Client: Which surface does this nanobody cover on the bacterial murein DD-endopeptidase MepM?

The target sequence is: MNKLVHAIFLTLSLSACAEQAVDCSVFDEQAKSKYILPFQKGESYKVEVATGHYRASNGGVGLYAVDFNMPIGTTIVAARAGEVVAVREQFEDWNGKDLAENFVFIKHADGTVARYFHLTHLGALVEEGEQVKQGQIIAKSGNTGQSGGPHLHFDVQTCGPNLPPHYNQKPCGQTLPVVFENTKPHQCGIEAGKVYKAI

The starting nanobody is: QVQLQESGGGLVQPGGSLRLSCIASGRNSDIKSMGWFRQVPGKERTFVSGILLEDDITYYVNSVKGRFTISRDRAKNTVYLQMNSLKPEDTAVYYCAAGDYKEYPYYWGQGTQVTVSS

Co-folded model of the target and the binder:
């Protein structure tokens, strides 16, 4: 019995490296999601980093974040209605520096906060205190901060922004699992390597 | 692990041209962009030009637009910077960079000196 268990453990350790899976039960029903893809209707972008991958690598604030590959200057829309609670837009693209990213944060009626990172220089198209509707144009994407290529980092946190808004400070400690109402089925969340169209 | 090796630097008169090359080897599948930065002594490295590896979209800092052209040869894993109409303010060490979207935004080459003086 012990020798068989030992052999099973050796084979399971190889399988365990391959078995880290996203817990699908954490995601809301897509048809009832309060979120749309954060880019204009008709546009399609590839996901580079998706939910679950941060869990395997760092276990931290970005667990349910999604990175959409897109050129600098791509129009960004609000994924959900709310109030703009933080804006930063002074940094230049390609700076490669932690703490030097541009962003827009939007607080929702339930107190959750959507974060739109790596925006281009002067790429905020809204101001703090502004009320925005779902699908409203809010920003232009970029490549600012700790980013090695143009993309949008999008996440939703369980509470309001930590001020000063700084993504390596843990304002609430958790991102929410998010699915998007206006695209193809994604039962266990958005998947890295796949292209999603805003319908 | 990505290894980047630059070549093509040198001394040139104002108005002259140089072509930089960067050969990438041992590429990480996570590399999504390549490009060029430059550094003047006592200052931070600053962006010059970049190219996205999936679709060849190119980017330039405003001070080099119309004078510098980034390109690449996919078969040779090589990125080029054609530098025309060089000015004394272009004098710097030029670094090839490769970018990913994770914890290590850029991998760097060793740098190649470009000197523009009369």
């Amino acid at each position: 019995m012990n020798k068989l268990v030992h052999a099973i453990f050796l084979t399971l350790s190889l399988s365990a490296c391959a078995e880290q899976a996203v817990d699908c039960s954490v995601f809301d029903e897509q048809a009832k999601s309060k979120y749309i893809l954060p880019f204009q209707k008709g546009e399609s972008y590839k996901v580079e980093v998706a939910t679950g991958h941060y869990r395997a690598s760092n276990g931290g604030v970005g667990l349910y974040a999604v990175d959409f590959n897109m050129p600098i200057g791509t129009t960004i829309v609000a994924a959900r209605a709310g109030e703009v609670v933080a804006v930063r837009e002074q940094f230049e693209d390609w700076n490669g520096k932690d703490l030097a990213e541009n962003f827009v944060f939007i607080k929702h009626a339930d107190g959750t906060v959507a974060r739109y990172f790596h925006l281009t220089h002067l790429g905020a198209l809204v101001e703090e205190g502004e009320q925005v509707k779902q699908g409203q144009i809010i920003a232009k994407s970029g490549n600012t901060g700790q980013s090695g290529g143009p993309h949008l980092h999008f996440d939703v946190q369980t509470c309001g922004p930590n001020l000063p808004p700084h993504y390596n400070q843990k304002p609430c400690g958790q991102t929410l699992p998010v699915v998007f109402e206006n695209t193809k089925p994604h039962q266990c969340g958005i998947e890295a390597g796949k292209v999603y169209k805003a319908i | 692990q990505v290894q980047l090796q630059e070549s093509g630097g040198g001394l040139v008169q104002p108005g002259g041209s140089l072509r930089l090359s960067c050969i990438a080897s041992g590429r990480n599948s996570d590399i999504k962009s390549m490009g060029w930065f430059r550094q003047v002594p006592g200052k931070e490295r600053t962006f010059v030009s970049g190219i996205l590896l999936e679709d060849d979209i190119t980017y330039y800092v405003n001070s080099v637009k119309g004078r510098f052209t980034i390109s690449r040869d996919r078969a040779k894993n090589t990125v080029y910077l054609q530098m025309n109409s060089l000015k004394p303010e272009d004098t710097a060490v030029y670094y090839c960079a490769a970018g990913d979207y994770k914890e290590y935004p850029y991998y760097w080459g060793q740098g190649t000196q470009v000197t523009v003086s009369s």

Consultant: It covers a small-residue loop, S147 to P150, along with W94, P71 and I72 on other loops and a mostly polar strand surface including K46, E48, N69 and H151. Numbering is sequential along each chain, with no antibody scheme. Every structure and binding effect here is computed, not measured.

Client: In the binder, CDR2's L52 rests on target P150, while CDR3's Y106 lies against target W94, G96 and G148 and hydrogen-bonds to the S147 backbone. What does L52R/Y106S do?

Consultant: Computed binding goes down sharply, and no reliable pose emerges. Losing the aromatic ring may be responsible, but the arginine could also contribute. The starting design remains the parent, meaning the best design so far.

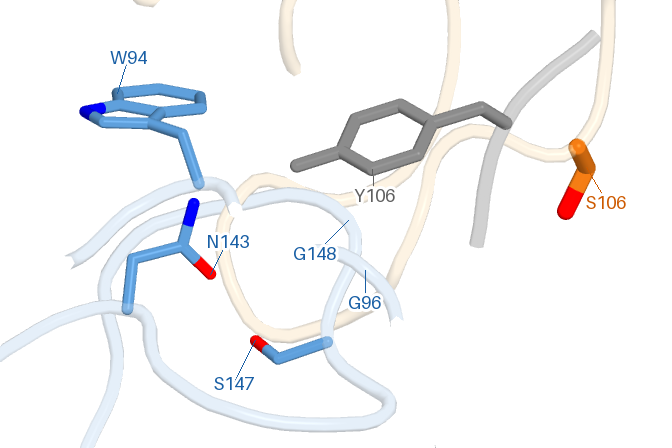
Y106S laid onto the parent's pose near target W94, S147 and G148, with the old side chain gray, the new one orange and target residues blue. Dashes in these pictures mark polar contacts in a single prediction; a bond that most other predictions lack is treated as absent in the text.

Client: And S33T/Y106F? S33, in CDR1, hydrogen-bonds to the backbone of target G148.

Consultant: That is a predicted gain, and this mutant becomes the parent. T33 keeps the bond, and F106 still meets target W94 and G148, though the S147 bond goes and framework F37 leaves W94. The tyrosine hydroxyl seems dispensable, but neither substitution can be credited alone.

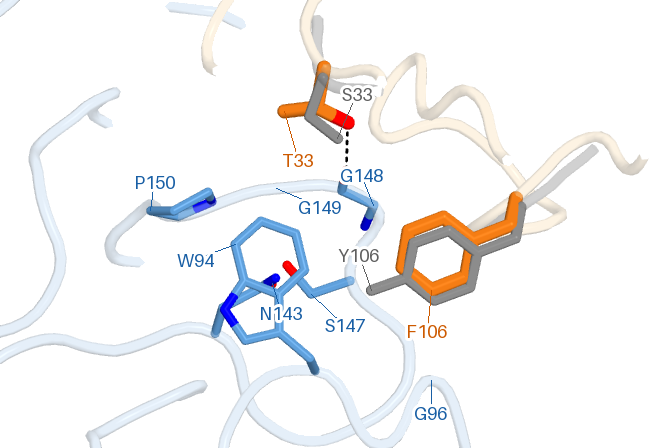
S33T/Y106F with target W94, S147, G148 and P150.

Client: What about Y104G/F106W in CDR3? Y104 has no lasting contact, and F106 sits on target W94 and G148.

Consultant: The mutant is inferior by the score. W106 keeps both partners, but binder P105 loses its packing on target G96, Q146 and S147. A bulkier ring or a more flexible loop might displace it.

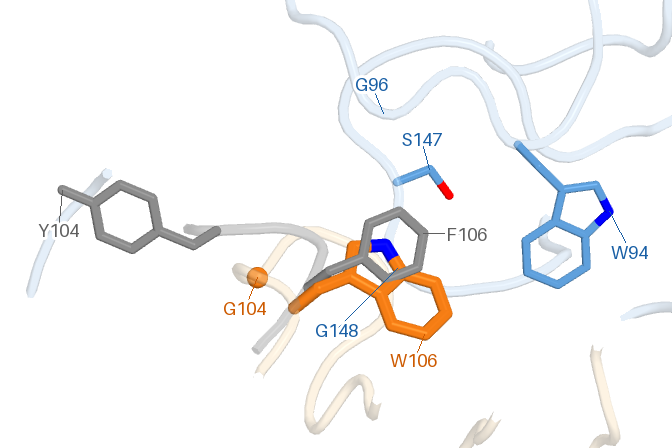
Y104G/F106W beside target W94, G96, S147 and G148.

Client: Y59, in CDR2, hydrogen-bonds to the target's I72 backbone and nestles against I72, W94 and P150. How does Y59I/F106T fare?

Consultant: It brings a large predicted loss, with no dependable pose. Both substitutions take a ring away from target W94, which plausibly leaves that side chain poorly covered.

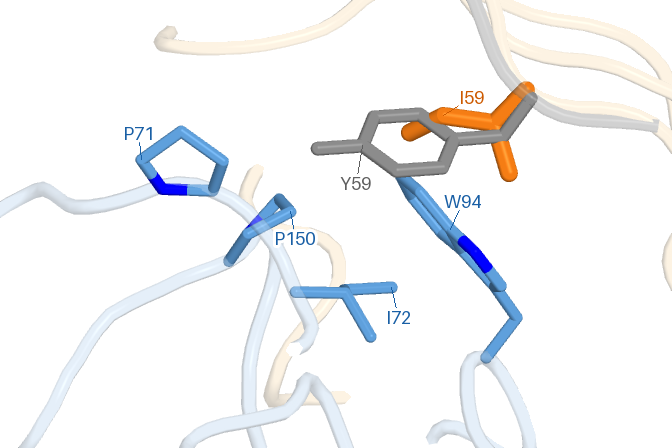
Y59I laid onto the parent's pose near target P71, I72, W94 and P150.

Client: Suppose the same tyrosine changes alone, as Y59W?

Consultant: Computed binding drops steeply, and the binder cannot be placed with confidence. Aromatic character is apparently not enough: tryptophan has a different shape and lacks the hydroxyl that probably reaches target I72.

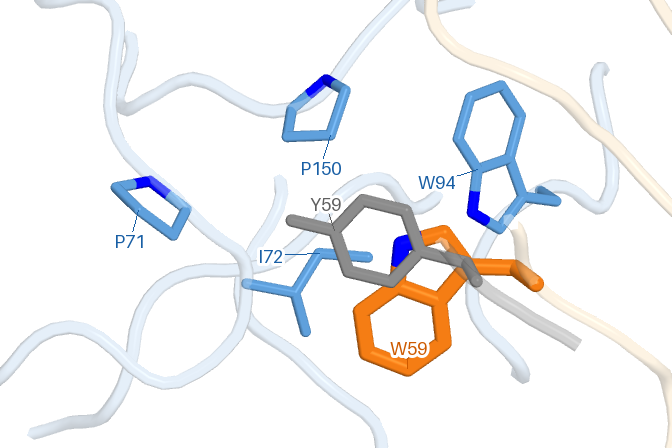
Y59W among target P71, I72, W94 and P150.

Client: In CDR3, Y101 touches target E48, G148 and G149, and P105 touches target G96, Q146 and S147. What of Y101S/P105Y?

Consultant: It is far inferior by the score. The pose shifts, S101 retains only target E48, and Y105 just grazes G148. Binder K32 also loses its salt bridge to E48. The original ring, the rigid proline or both may help seat CDR3.

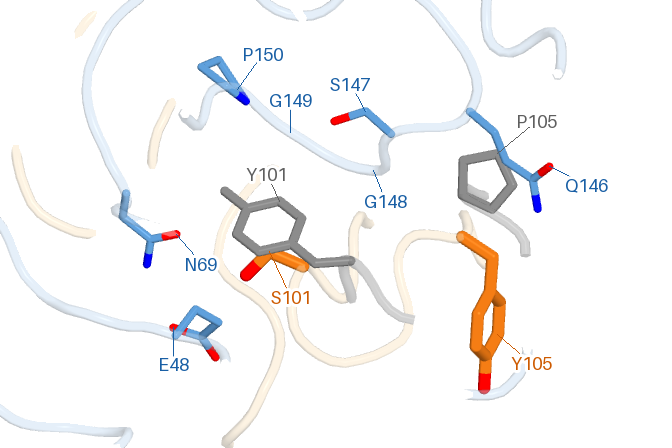
Y101S/P105Y with target E48, N69 and Q146 to P150.

Client: How about D100T/Y104G? CDR3's D100 only brushes target E48, and Y104 still has no steady partner.

Consultant: Computed binding goes up, and both substitutions are carried forward. T100 and G104 lightly touch target G148 and Q146, respectively. Binder F37 returns to target W94, and Y101 hydrogen-bonds to the target's P150 backbone. Removing an acid near E48 may ease repulsion, or glycine may let the loop settle. Y104G also appears in an inferior mutant, so it guarantees nothing.

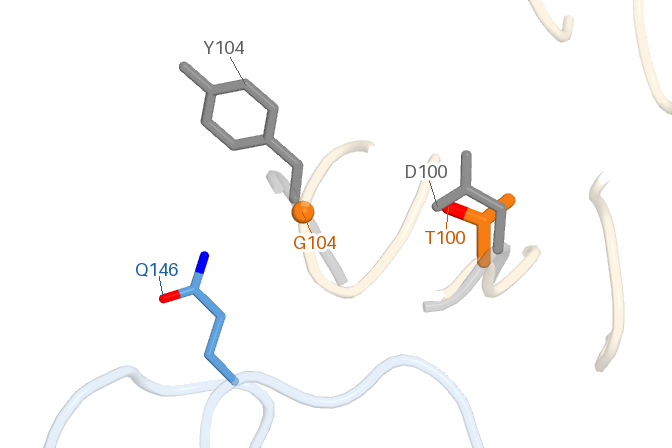
D100T/Y104G with target Q146.

Client: Then Y59L/G104S? Y59 still holds target I72, W94 and P150, while G104 skims Q146.

Consultant: The predicted loss is large, and no trustworthy pose remains. Leucine offers neither ring nor hydroxyl, which fits the other replacements of Y59, although the serine may share the blame.

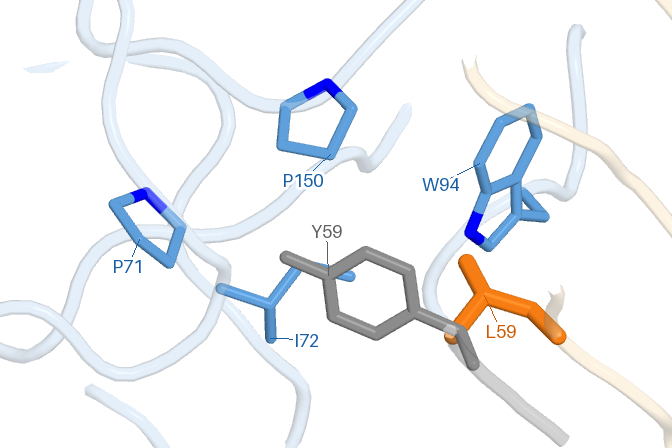
Y59L near target P71, I72, W94 and P150.

Client: What happens with G99T/P105L? In CDR3, G99 hardly reaches target G148, and P105 leans on target G96 and Q146.

Consultant: Computed binding goes far down. T99 packs and hydrogen-bonds at target G148, but L105 finds no stable contact, binder I57 leaves target P71, and Y59 loses its bond to target I72. The new bond seems to come at the cost of the wider fit.

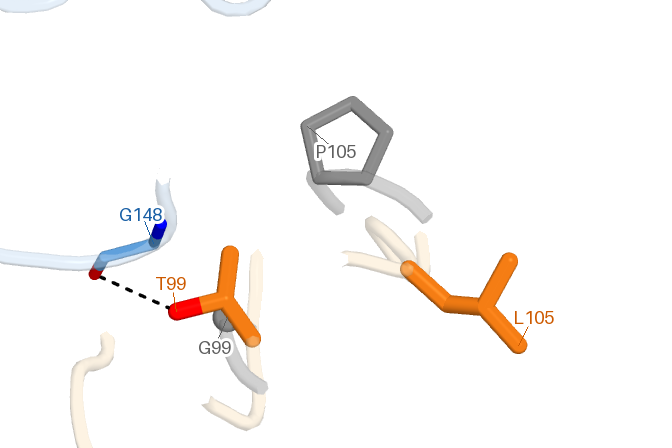
G99T/P105L near target G148, with the old binder laid onto the new pose.

Client: T33 hydrogen-bonds to the target's G148 backbone. What does T33Q give?

Consultant: A large predicted loss, without a convincing pose. Glutamine can form hydrogen bonds, but it is probably too long for this close approach.

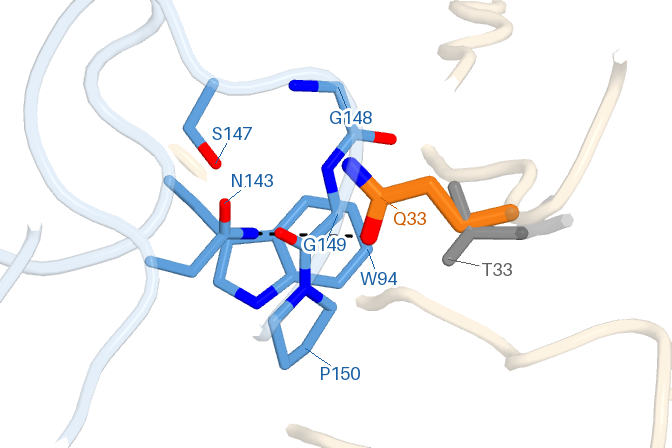
T33Q beside target W94, N143 and S147 to P150.

Client: And T33I, at that same contact?

Consultant: By the score it is far inferior, and its placement is uncertain. Isoleucine is branched like threonine, but larger and without a hydroxyl, suggesting that this site needs a small hydrogen-bonding side chain.

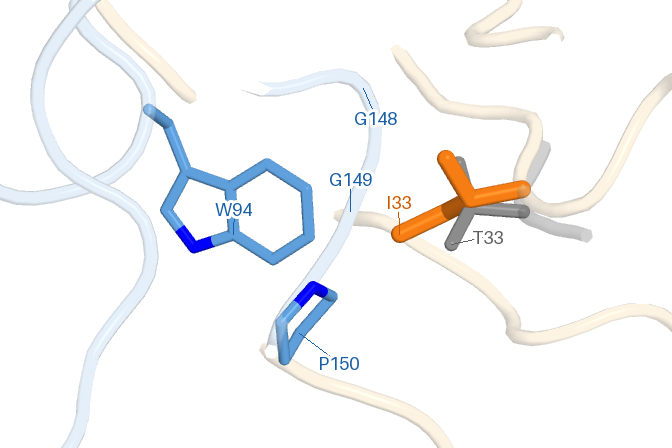
T33I beside target W94, G148, G149 and P150.

Client: Binder L52 lies against target P150. How does L52D compare?

Consultant: It is superior by the score and becomes the parent. D52 scarcely touches P150, but binder E54 gains a salt bridge to target K46 and a hydrogen bond to N69, and binder G104 bonds backbone to backbone with target G148. Y101's bond to target P150 and P105's contact with target G96 are lost. The benefit therefore looks indirect, perhaps from the loops settling differently.

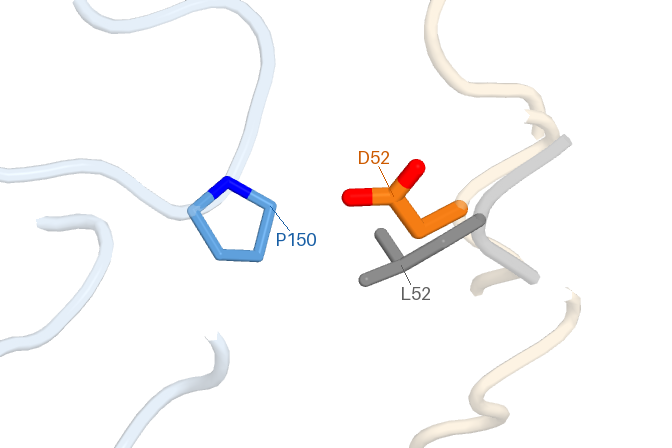
L52D next to target P150.

Client: Binder T33 and G104 now both bond to the target's G148 backbone. What follows from T33P/G104L?

Consultant: Computed binding falls a long way. P33 rests on target W94 and G149, and L104 on target Q146 to G148, but neither keeps its hydrogen bond. Nonpolar packing appears to be a poor substitute here, though the two effects cannot be separated.

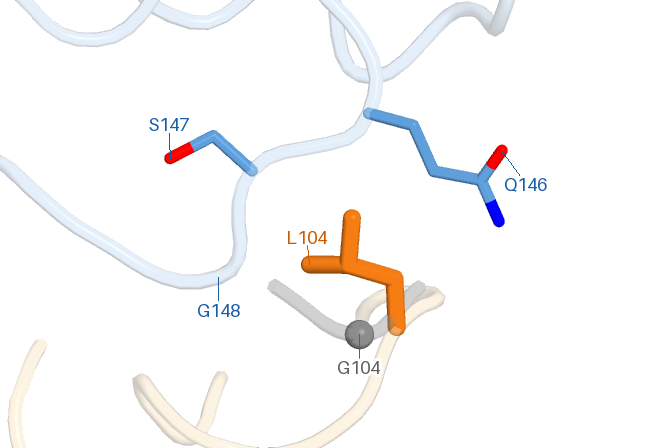
G104L with target Q146, S147 and G148.

Client: In this parent, Y101 sits against target V49. What about Y101W?

Consultant: Computed binding is essentially unchanged, so the parent stays. W101 reaches target E48 and N69 as well as V49. Binder K32 trades its E48 salt bridge for contacts with target N69, G149 and P150, while binder E54 and G104 lose their hydrogen bonds. These changes may roughly cancel.

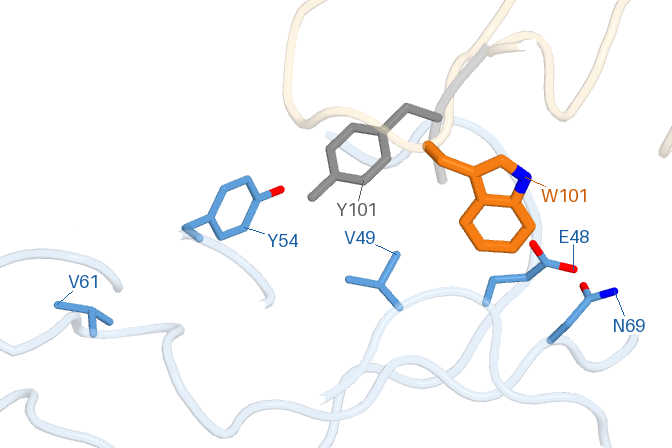
Y101W among target E48, V49, Y54 and N69.

Client: And T33H/E103Y? T33 bonds to target G148. CDR3's E103 lies against target H153 and the like-charged D67, and hydrogen-bonds to H118, H151 and H153.

Consultant: That mutant shows a heavy predicted loss and has no credible pose. Tyrosine may disrupt the histidine contacts, but other large residues at binder position 33 are damaging alone, so E103's importance is unresolved.

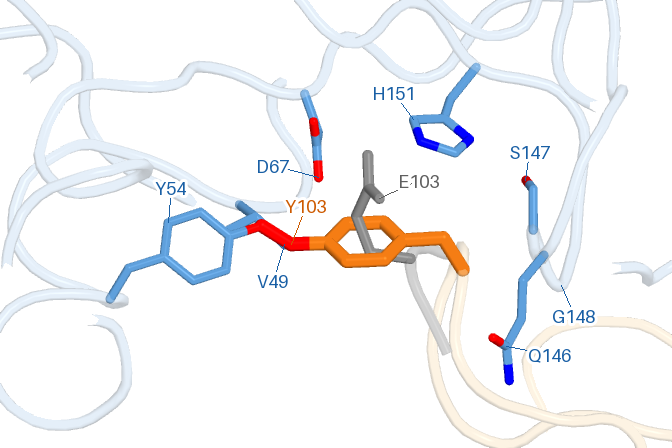
E103Y near target Y54, D67, Q146 and H151.

Client: What does Y59H do, where the tyrosine meets target I72, W94 and P150?

Consultant: It sends computed binding sharply down, leaving the pose undetermined. Histidine is aromatic and polar, but probably too short to combine that packing with the bond to I72.

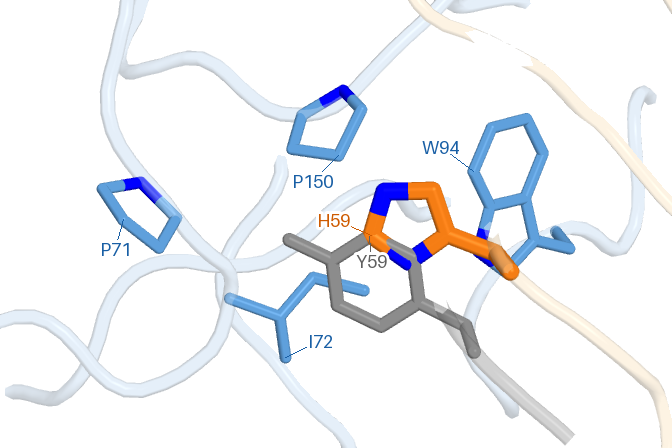
Y59H with target P71, I72, W94 and P150.

Client: CDR3's K102 lies along target E48, G149 and H151, and its backbone bonds to target S147 and G148. How does K102A fare?

Consultant: It is inferior by the score. A102 makes only glancing contact with target V49, D67, Q146 and H151. The backbone bonds disappear, as does binder K32's salt bridge to target E48. The long lysine may brace the loop while complementing that nearby acid.

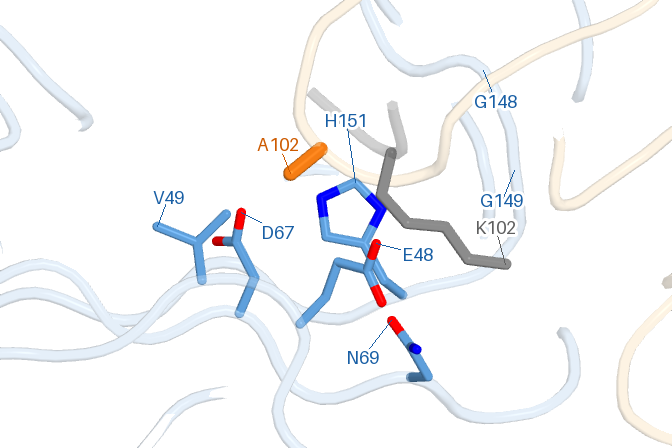
K102A among target E48, V49, D67, G148 and H151.

Client: Which design is best overall?

Consultant: The one carrying S33T/L52D/D100T/Y104G/Y106F. It shows a large predicted gain over the start, and its interface is modelled with confidence.

Its sequence is: QVQLQESGGGLVQPGGSLRLSCIASGRNSDIKTMGWFRQVPGKERTFVSGIDLEDDITYYVNSVKGRFTISRDRAKNTVYLQMNSLKPEDTAVYYCAAGTYKEGPFYWGQGTQVTVSS

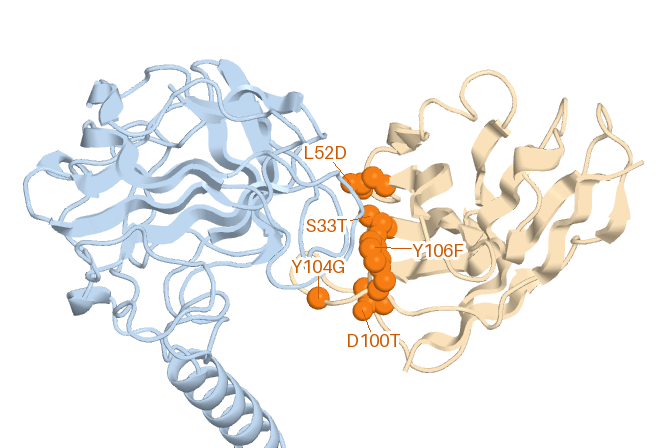
The whole final complex, with the target pale blue, the binder pale orange and side chains that differ from the start as orange spheres.

Client: So what does this target want from a binder?

Consultant: The predictions favor aromatic cover for target W94, supplied by binder F37, F47, Y59 and F106. Position 59 appears to need tyrosine, which also bonds to the target's I72 backbone, whereas phenylalanine suffices at 106. They also favor a close approach to the target's G148 backbone, through a small hydroxyl side chain at binder position 33 and the backbones of K102 and G104.

Charged groups complete the modelled interface: binder K32, E44 and E54 pair with target E48, K97 and K46, respectively, and binder E103 meets the target's histidines, though no mutant tests these four alone. In the binder, aspartate is preferred to leucine at 52 and lysine to alanine at 102, while 101 accepts tyrosine or tryptophan.

The predictions argue against replacing Y59 or putting bulky or nonpolar residues at 33. Less certainly, because those substitutions come in pairs, they also discourage removing the ring at 106 or the proline at 105.